User: An exposed isoleucine sits on a strand of bacterial glycine cleavage system H protein, and I have an antibody Fv modelled against that face.

Target: MKPEDLLYRESHEWAAIEEEGGSKIATIGISAFAVEQLTDITYLALPQIGKQVAAGEEIGELESVKAIASIYSPVTGEVIAVNETLPEKLELLNDDAYNDGWVAKIRVTDDSSLSGLLDYAAYTKQCQEG

Starting design: VH: QVQLQHSGGGLEQPGGSLRISCAASGFTFDHRAMSWVRQAPGKGLQWVSTILERIGVTHYADSVRGRFTVSRDTSKNMVYLQMNSLRVEDTALYYCVKYVHSFLFWGQGTLVTVSS VL: DIQMTQSPATLSVSPGETVTLSCRASQSVWAELAWYRHKAGQAPMILVSGASTLASGAPARFSGSGYGTEFTLTITSLQSEDFAVYYCLQYMFLPWTFGQGTKVEVK

This is the structural model for those sequences.
Amino acid sequence: MKPEDLLYRESHEWAAIEEEGGSKIATIGISAFAVEQLTDITYLALPQIGKQVAAGEEIGELESVKAIASIYSPVTGEVIAVNETLPEKLELLNDDAYNDGWVAKIRVTDDSSLSGLLDYAAYTKQCQEG
Amino acid sequence: QVQLQHSGGGLEQPGGSLRISCAASGFTFDHRAMSWVRQAPGKGLQWVSTILERIGVTHYADSVRGRFTVSRDTSKNMVYLQMNSLRVEDTALYYCVKYVHSFLFWGQGTLVTVSS
Amino acid sequence: DIQMTQSPATLSVSPGETVTLSCRASQSVWAELAWYRHKAGQAPMILVSGASTLASGAPARFSGSGYGTEFTLTITSLQSEDFAVYYCLQYMFLPWTFGQGTKVEVK
């Protein structure tokens, strides 16, 4: 997936939206920018499959030796899949943030939640400012 | 409801030792950091130490490094601060602070007094 | 270490006014920022965490906003107990660092 084609939450989660059987499925992960800022990531708490989540709700956690950050849902929906190998291959967050570094898939249950997301241009402008 | 229960504290002489502790309860899952923060008389808050509870990594302010040791018992959701080689400037109200879901929860604090 | 710079250093205001306090981080701390109020002789009171989430027990007249390096605390309809010193704290990176404080005093 190309970063230019993704949607972003201000907290650095990316989302790739696909239509599937009349529903929208969001694949989500952490931007390469955010991963670089955390450095040496040592732990990832994945979202829980089956959980109903609201946009902006904490669904997971990243830890490094010097930092702790939360993962927030970019969309309102149900967690339907998680990348179960990712906690054992944390280098994928650095090496392939937008593909094999995916964290979870969420079935969107409120399409209006997508309206709060940034496109790539807006997100990269935010990253330059902070 | 998240609750942080302090114990320990009291009066000690310079060069002495004390151990203070903090028990956390009311969590539905384990968050990864517990910190000690202190407030000396007439001063603002000063970070003292943090333990990353999952991996046991510890961090210390320069003013306490080598003298204080933070540790945990994850089975009891407890964090400890062993304070050795106490100095008068270590006199403070010591708070434990728990990071939970992007929120900081503070205990009520325990007083440590170091004087001759 | 991340420097936290608060402005202004002092505000002289009347009860009932709306005030805005600023906090700037030397590098991004994402949303991991707290505000607290400290009155002499009292324990500090946490007002906001997560940059914008009102702490349990904090009065509704407080609100926080910001992300990354720039943060604000707004106090609407300032009350007598709000004449105090206000601190921001970043807690994303160790060591946790505090701003130097903004004193809000009666005019």
């Amino acid at each position: 997936m190309k970063p230019e084609d993704l949607l972003y939450r201000e907290s650095h989660e990316w989302a790739a939206i696909e239509e599937e059987g009349g529903s929208k499925i969001a694949t989500i992960g952490i931007s390469a920018f955010a991963v670089e800022q955390l450095t040496d990531i040592t732990y990832l708490a994945l979202p829980q499959i089956g959980k109903q989540v609201a946009a902006g709700e904490e669904i997971g956690e990243l830890e490094s030796v010097k930092a702790i950050a939360s993962i927030y849902s970019p969309v309102t929906g149900e967690v339907i899949a998680v990348n179960e190998t990712l906690p054992e291959k944390l280098e994928l967050l650095n090496d392939d943030a937008y593909n094999d570094g995916w964290v979870a898939k969420i079935r969107v249950t409120d399409d209006s939640s997508l309206s709060g997301l940034l496109d790539y241009a807006a997100y990269t402008k935010q990253c330059q400012e902070g | 409801q998240v609750q942080l229960q302090h114990s320990g504290g009291g009066l000690e002489q310079p060069g002495g030792s004390l151990r203070i502790s903090c028990a956390a309860s009311g969590f539905t899952f384990d968050h990864r950091a517990m910190s000690w923060v202190r407030q000396a008389p007439g001063k603002g808050l000063q970070w003292v130490s943090t333990i990353l509870e999952r991996i046991g990594v510890t961090h210390y302010a320069d003013s306490v490094r080598g003298r204080f040791t933070v540790s945990r018992d994850t089975s009891k959701n407890m964090v400890y601060l062993q304070m050795n080689s106490l100095r008068v400037e270590d006199t403070a109200l010591y708070y434990c602070v728990k990071y939970v879901h992007s929120f900081l929860f503070w205990g009520q604090g325990t007083l440590v007094t170091v004087s001759s | 270490d991340i420097q936290m710079t608060q402005s202004p250093a002092t505000l002289s205001v009347s009860p009932g006014e709306t005030v805005t306090l600023s906090c700037r981080a030397s590098q991004s701390v994402w949303a991991e920022l707290a505000w607290y109020r400290h009155k002499a002789g009292q324990a500090p009171m946490i007002l906001v965490s997560g940059a914008s989430t009102l702490a349990s027990g904090a009065p509704a007249r407080f609100s926080g906003s910001g992300y990354g390096t720039e943060f604000t605390l707004t106090i609407t309809s300032l009350q007598s107990e709000d004449f105090a010193v206000y601190y921001c704290l970043q807690y994303m990176f160790l060591p946790w660092t505090f701003g130097q404080g903004t004193k809000v005093e009666v005019k």

How do they meet?

Model: All structures and binding effects here are computed, not measured, and numbering runs sequentially along each chain. That isoleucine, target Ile68, touches VH Leu52 and Tyr99, while VL Met92 and Leu94 hydrogen-bond backbone to backbone with target Ile68 and Lys66. VL Trp30 rests against target His12, Ala34, Leu38 and Ala69.

User: Is the Fv a worse binder after VL p.Phe93Trp?

Model: No, it is predicted to bind better, and becomes the best design so far. In CDR-L3, phenylalanine covers target Lys66 and Ala67. Tryptophan keeps both and reaches helix residues Gln37 and Leu38, so its larger ring probably buries more surface.

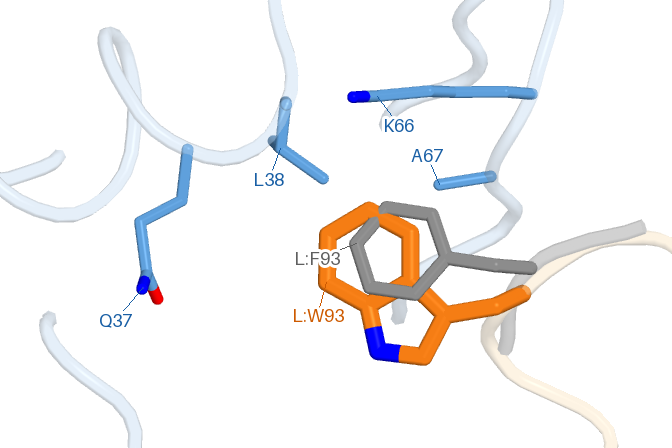
VL p.Phe93Trp beside target Gln37, Leu38, Lys66 and Ala67, with the old side chain gray, the new orange and the target blue. Here and below, any dashes link polar atoms that lie close in one sampled model; the text counts only contacts that most of the models share.

User: Is VL p.Trp93Ile stronger or weaker than that?

Model: Weaker, by prediction. Isoleucine loses the target helix and only grazes Lys66 and Ala67. Being hydrophobic seems insufficient without a ring's reach, so tryptophan stays.

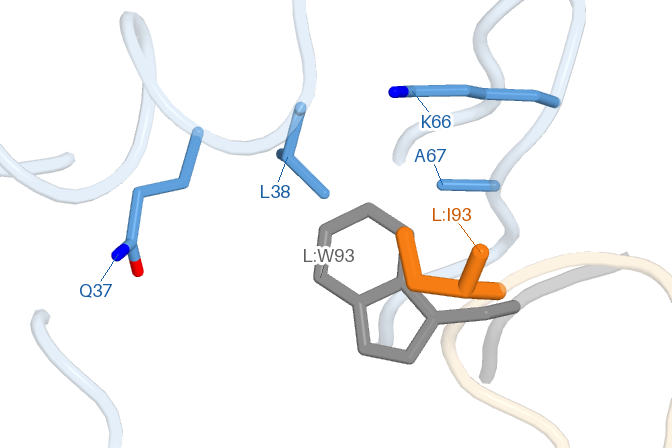
VL p.Trp93Ile with target Gln37, Leu38, Lys66 and Ala67.

User: I need something at least as good as the best design so far. Does VH p.Tyr99Arg clear that bar?

Model: Yes, it surpasses it in the model and is carried forward. Like tyrosine, this CDR-H3 arginine lies against target Ile68 and hydrogen-bonds to Ser70, but it also bonds to the Ile68 backbone, which may help. Elsewhere, VH Asp30 gains a hydrogen bond to target Tyr43, and VL Ala31 meets target Tyr72.

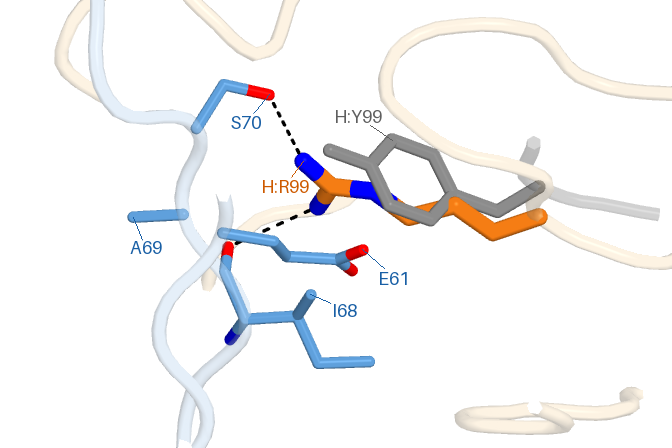
VH p.Tyr99Arg with target Glu61, Ile68, Ala69 and Ser70.

User: Does VH p.Arg54Leu leave affinity intact?

Model: Yes, predicted affinity holds. Leucine leans on target Tyr43 as the CDR-H2 arginine does, suggesting that this contact needs no charge. A tie does not displace the best design so far, so arginine stays.

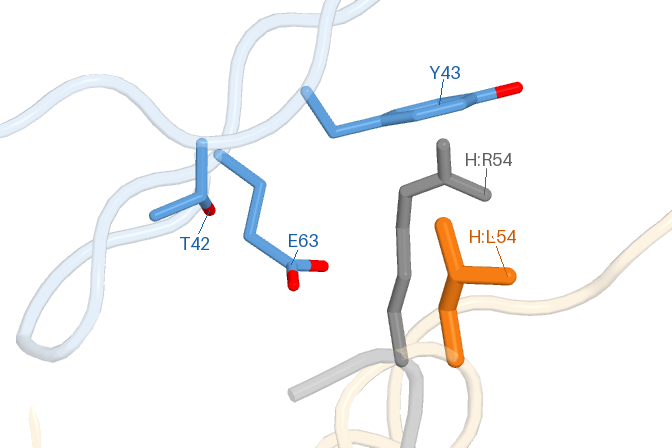
VH p.Arg54Leu with target Thr42, Tyr43 and Glu63.

User: Is binding worse after VH p.Arg54Met?

Model: No, it is modelled as about the same. Methionine offers another long nonpolar surface to target Tyr43, and the variant holds level despite losing the VH Asp30 bond to that tyrosine.

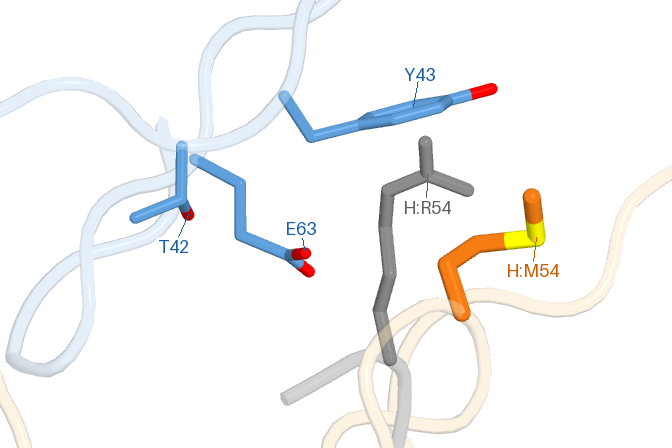
VH p.Arg54Met with target Thr42, Tyr43 and Glu63.

User: Which describes VH p.Arg32Asn, stronger or weaker?

Model: Neither; predicted binding is equivalent. The CDR-H1 arginine hydrogen-bonds to target Tyr43 and touches it and Glu63, whereas asparagine merely brushes Glu61 and Ile68. Those arginine contacts appear dispensable.

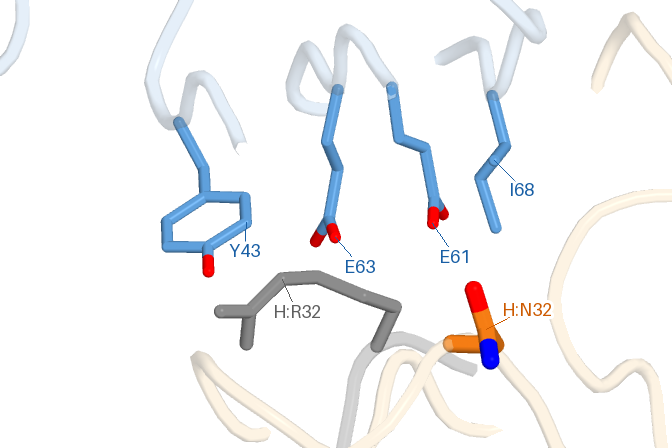
VH p.Arg32Asn with target Tyr43, Glu61, Glu63 and Ile68.

User: Does VH p.Asp30Leu/p.Leu52Lys measure up to the best design so far?

Model: No, it is predicted to fall short. Leu30 gives up aspartate's bond to target Tyr43 and finds no lasting partner. Lys52 keeps target Ile68 and bonds to the Ser64 backbone, but loses leucine's contact with Val65. A charge beside that nonpolar pair may be costly, though the two mutations cannot be separated.

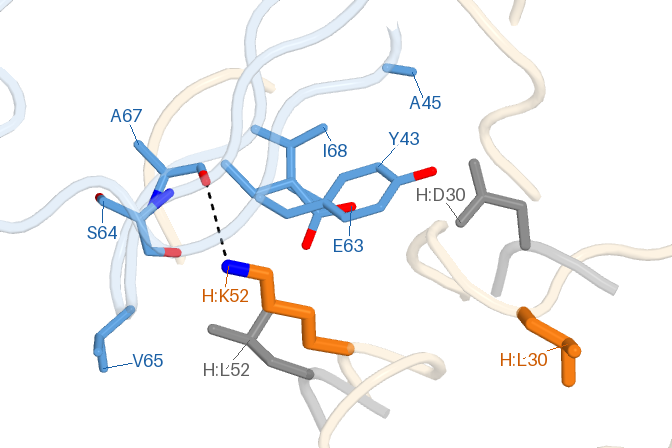
VH p.Asp30Leu/p.Leu52Lys with target Tyr43, Glu63, Ser64, Val65 and Ile68.

User: Does affinity survive VH p.Ala33Glu/p.Leu52Ser?

Model: No, predicted affinity drops sharply. Originally Ala33 grazes target Ile68, and Leu52 covers it and Val65. The variant has no reliable placement on the target, so its contacts cannot be read. Adding charge near Ile68 while removing nonpolar cover is a plausible cause, but neither mutation can be singled out.

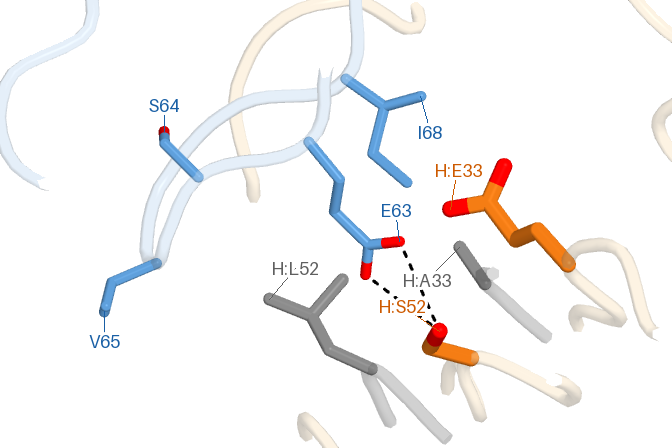
VH p.Ala33Glu/p.Leu52Ser with target Glu63, Ser64, Val65 and Ile68.

User: Does VH p.Arg99Leu make a worse binder?

Model: No, computed binding is about the same. Leucine keeps the contact with target Ile68 but forms neither of arginine's hydrogen bonds. VH Arg32 gains bonds to the backbone of target Leu62 and Ala69, perhaps compensating. Since tyrosine also touches Ile68 yet fares worse, that contact alone cannot explain the ranking.

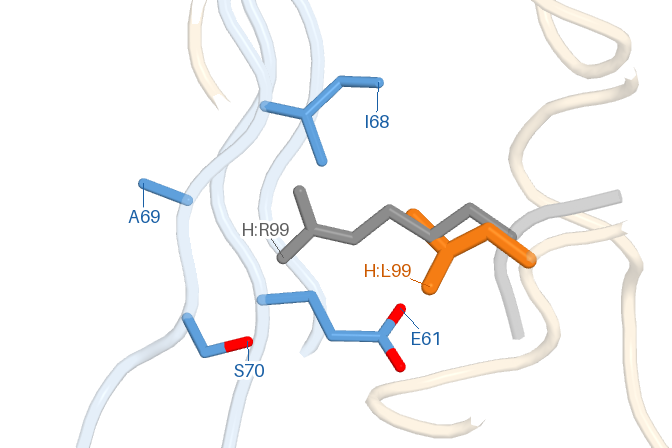
VH p.Arg99Leu with target Glu61, Ile68, Ala69 and Ser70.

User: Is VH p.Arg99Ser the stronger binder or the weaker?

Model: The weaker, the model says. Serine seems too short to hold target Ile68 or Ser70. VH Arg32 takes up contacts with both, and VH Arg54 forms a salt bridge with target Glu63, but these do not make up the loss.

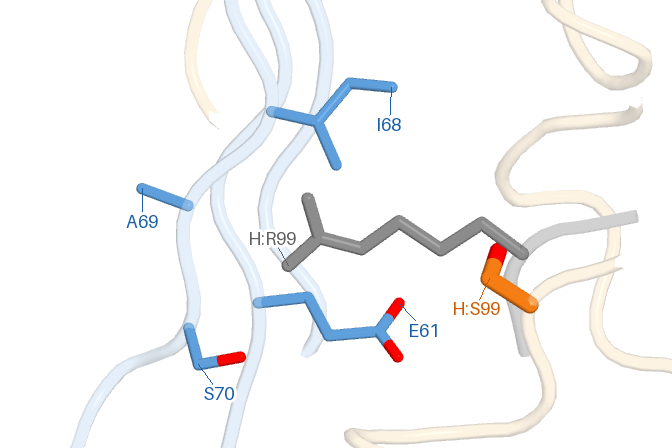
VH p.Arg99Ser with target Glu61, Ile68, Ala69 and Ser70.

User: Is VH p.Arg99Thr at least as good as the best design so far?

Model: No, it falls short in the prediction. Threonine has one more methyl group than serine, but likewise keeps no stable hold on the target. Reaching Ile68 appears to matter, and Arg99 remains.

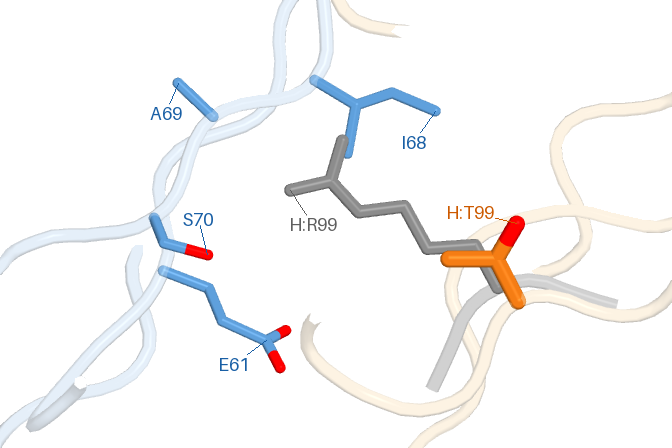
VH p.Arg99Thr with target Glu61, Ile68, Ala69 and Ser70.

User: Is affinity preserved with VH p.Arg54Asn?

Model: No, it is expected to drop. Asparagine leaves target Tyr43 and only skims Thr42 and Glu63. Arginine, leucine and methionine can all lay a hydrocarbon stretch against that ring, which a short polar side chain probably cannot.

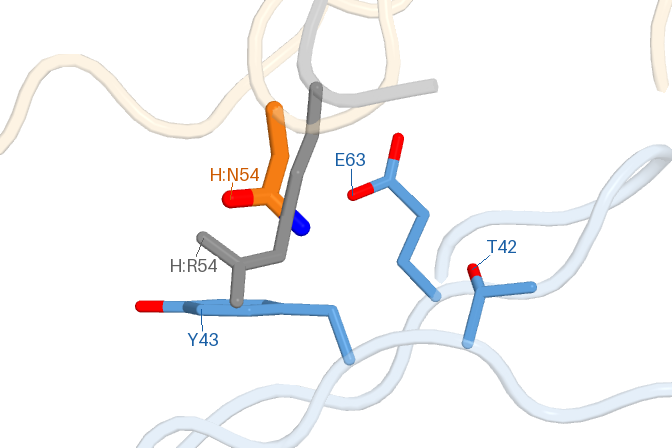
VH p.Arg54Asn with target Thr42, Tyr43 and Glu63.

User: Is the Fv worse off after VH p.Leu52Tyr/p.Arg99Asn?

Model: Yes, it is predicted to bind far worse. Tyr52 keeps target Ile68 but loses Val65, and Asn99 gives up arginine's hold on Ile68 and Ser70. The latter echoes serine and threonine, though either mutation could contribute.

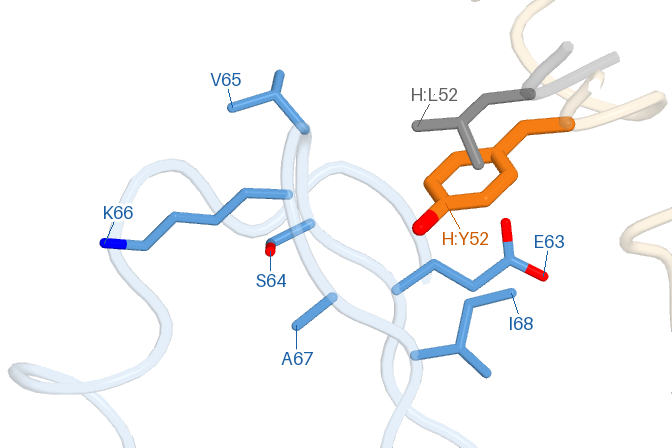
VH p.Leu52Tyr with target Glu63, Ser64, Val65, Lys66, Ala67 and Ile68.

User: Would you call VH p.His101Lys stronger or weaker?

Model: Neither; it is modelled as equivalent. The CDR-H3 histidine lightly touches target Glu58, Glu61 and Ser70. Lysine settles against Glu58 without forming a salt bridge, which may be why its charge brings no benefit. Histidine stays.

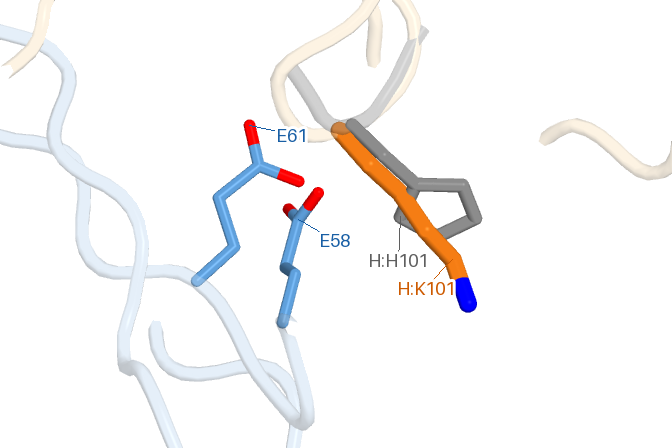
VH p.His101Lys with target Glu58 and Glu61.

User: Does VL p.Ala31Gln/p.Leu94Ile reach the standard of the best design so far?

Model: Yes, it is predicted to exceed it, and both mutations are kept. In CDR-L1, glutamine retains alanine's contact with target Tyr72, and its longer, polar side chain hydrogen-bonds to Arg9. Ile94 touches target Lys66 and bonds to its backbone just as leucine does. VL Tyr67 also gains target Gln126, and VL Trp93 meets Leu38. The Arg9 bond is a plausible contributor, but neither mutation is tested alone.

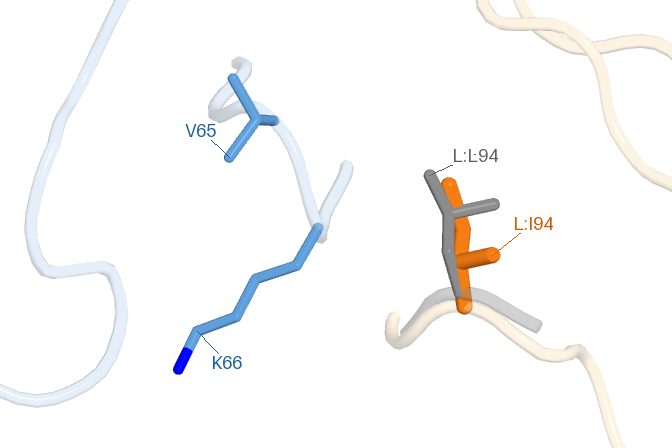
VL p.Leu94Ile with target Val65 and Lys66.

User: Which design comes out best overall?

Model: That one, combining VH p.Tyr99Arg with VL p.Ala31Gln/p.Phe93Trp/p.Leu94Ile. It is predicted to bind far better than the start, and its interface is modelled with confidence.

Final design: VH: QVQLQHSGGGLEQPGGSLRISCAASGFTFDHRAMSWVRQAPGKGLQWVSTILERIGVTHYADSVRGRFTVSRDTSKNMVYLQMNSLRVEDTALYYCVKRVHSFLFWGQGTLVTVSS VL: DIQMTQSPATLSVSPGETVTLSCRASQSVWQELAWYRHKAGQAPMILVSGASTLASGAPARFSGSGYGTEFTLTITSLQSEDFAVYYCLQYMWIPWTFGQGTKVEVK

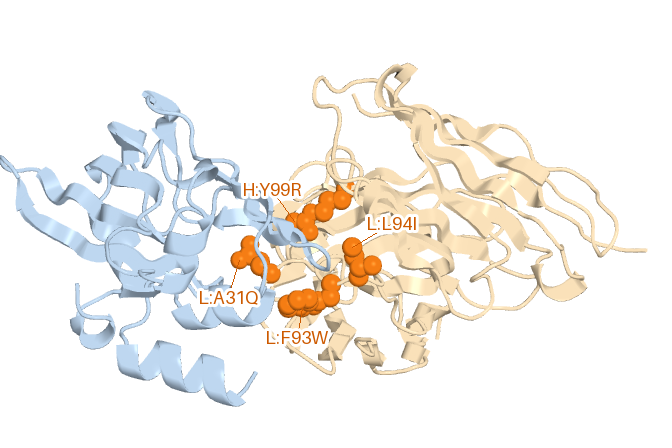
The whole final complex, target pale blue and binder pale orange, with side chains that differ from the start as orange spheres.

User: So what does this target want from a binder?

Model: The predictions favor covering its stretch from Val65 to Ser70, with VL 92 and 94 pairing with the backbone. They favor tryptophan at VL 93 to span target Lys66, Ala67 and the helix, and arginine or leucine at VH 99 to reach target Ile68. VH 54 suits arginine, leucine or methionine against target Tyr43, while VH 32 and 101 each tolerate the replacement tried.

Glutamine at VL 31, facing target Arg9, is favored together with Ile94. VH Leu52 over target Val65 and Ile68 looks worth keeping, although it is only ever replaced alongside another mutation. VL Trp30 makes broad contact but goes untested. The predictions argue against isoleucine at VL 93, short polar side chains at VH 54 or 99 and, more tentatively, charge at VH 33 or 52.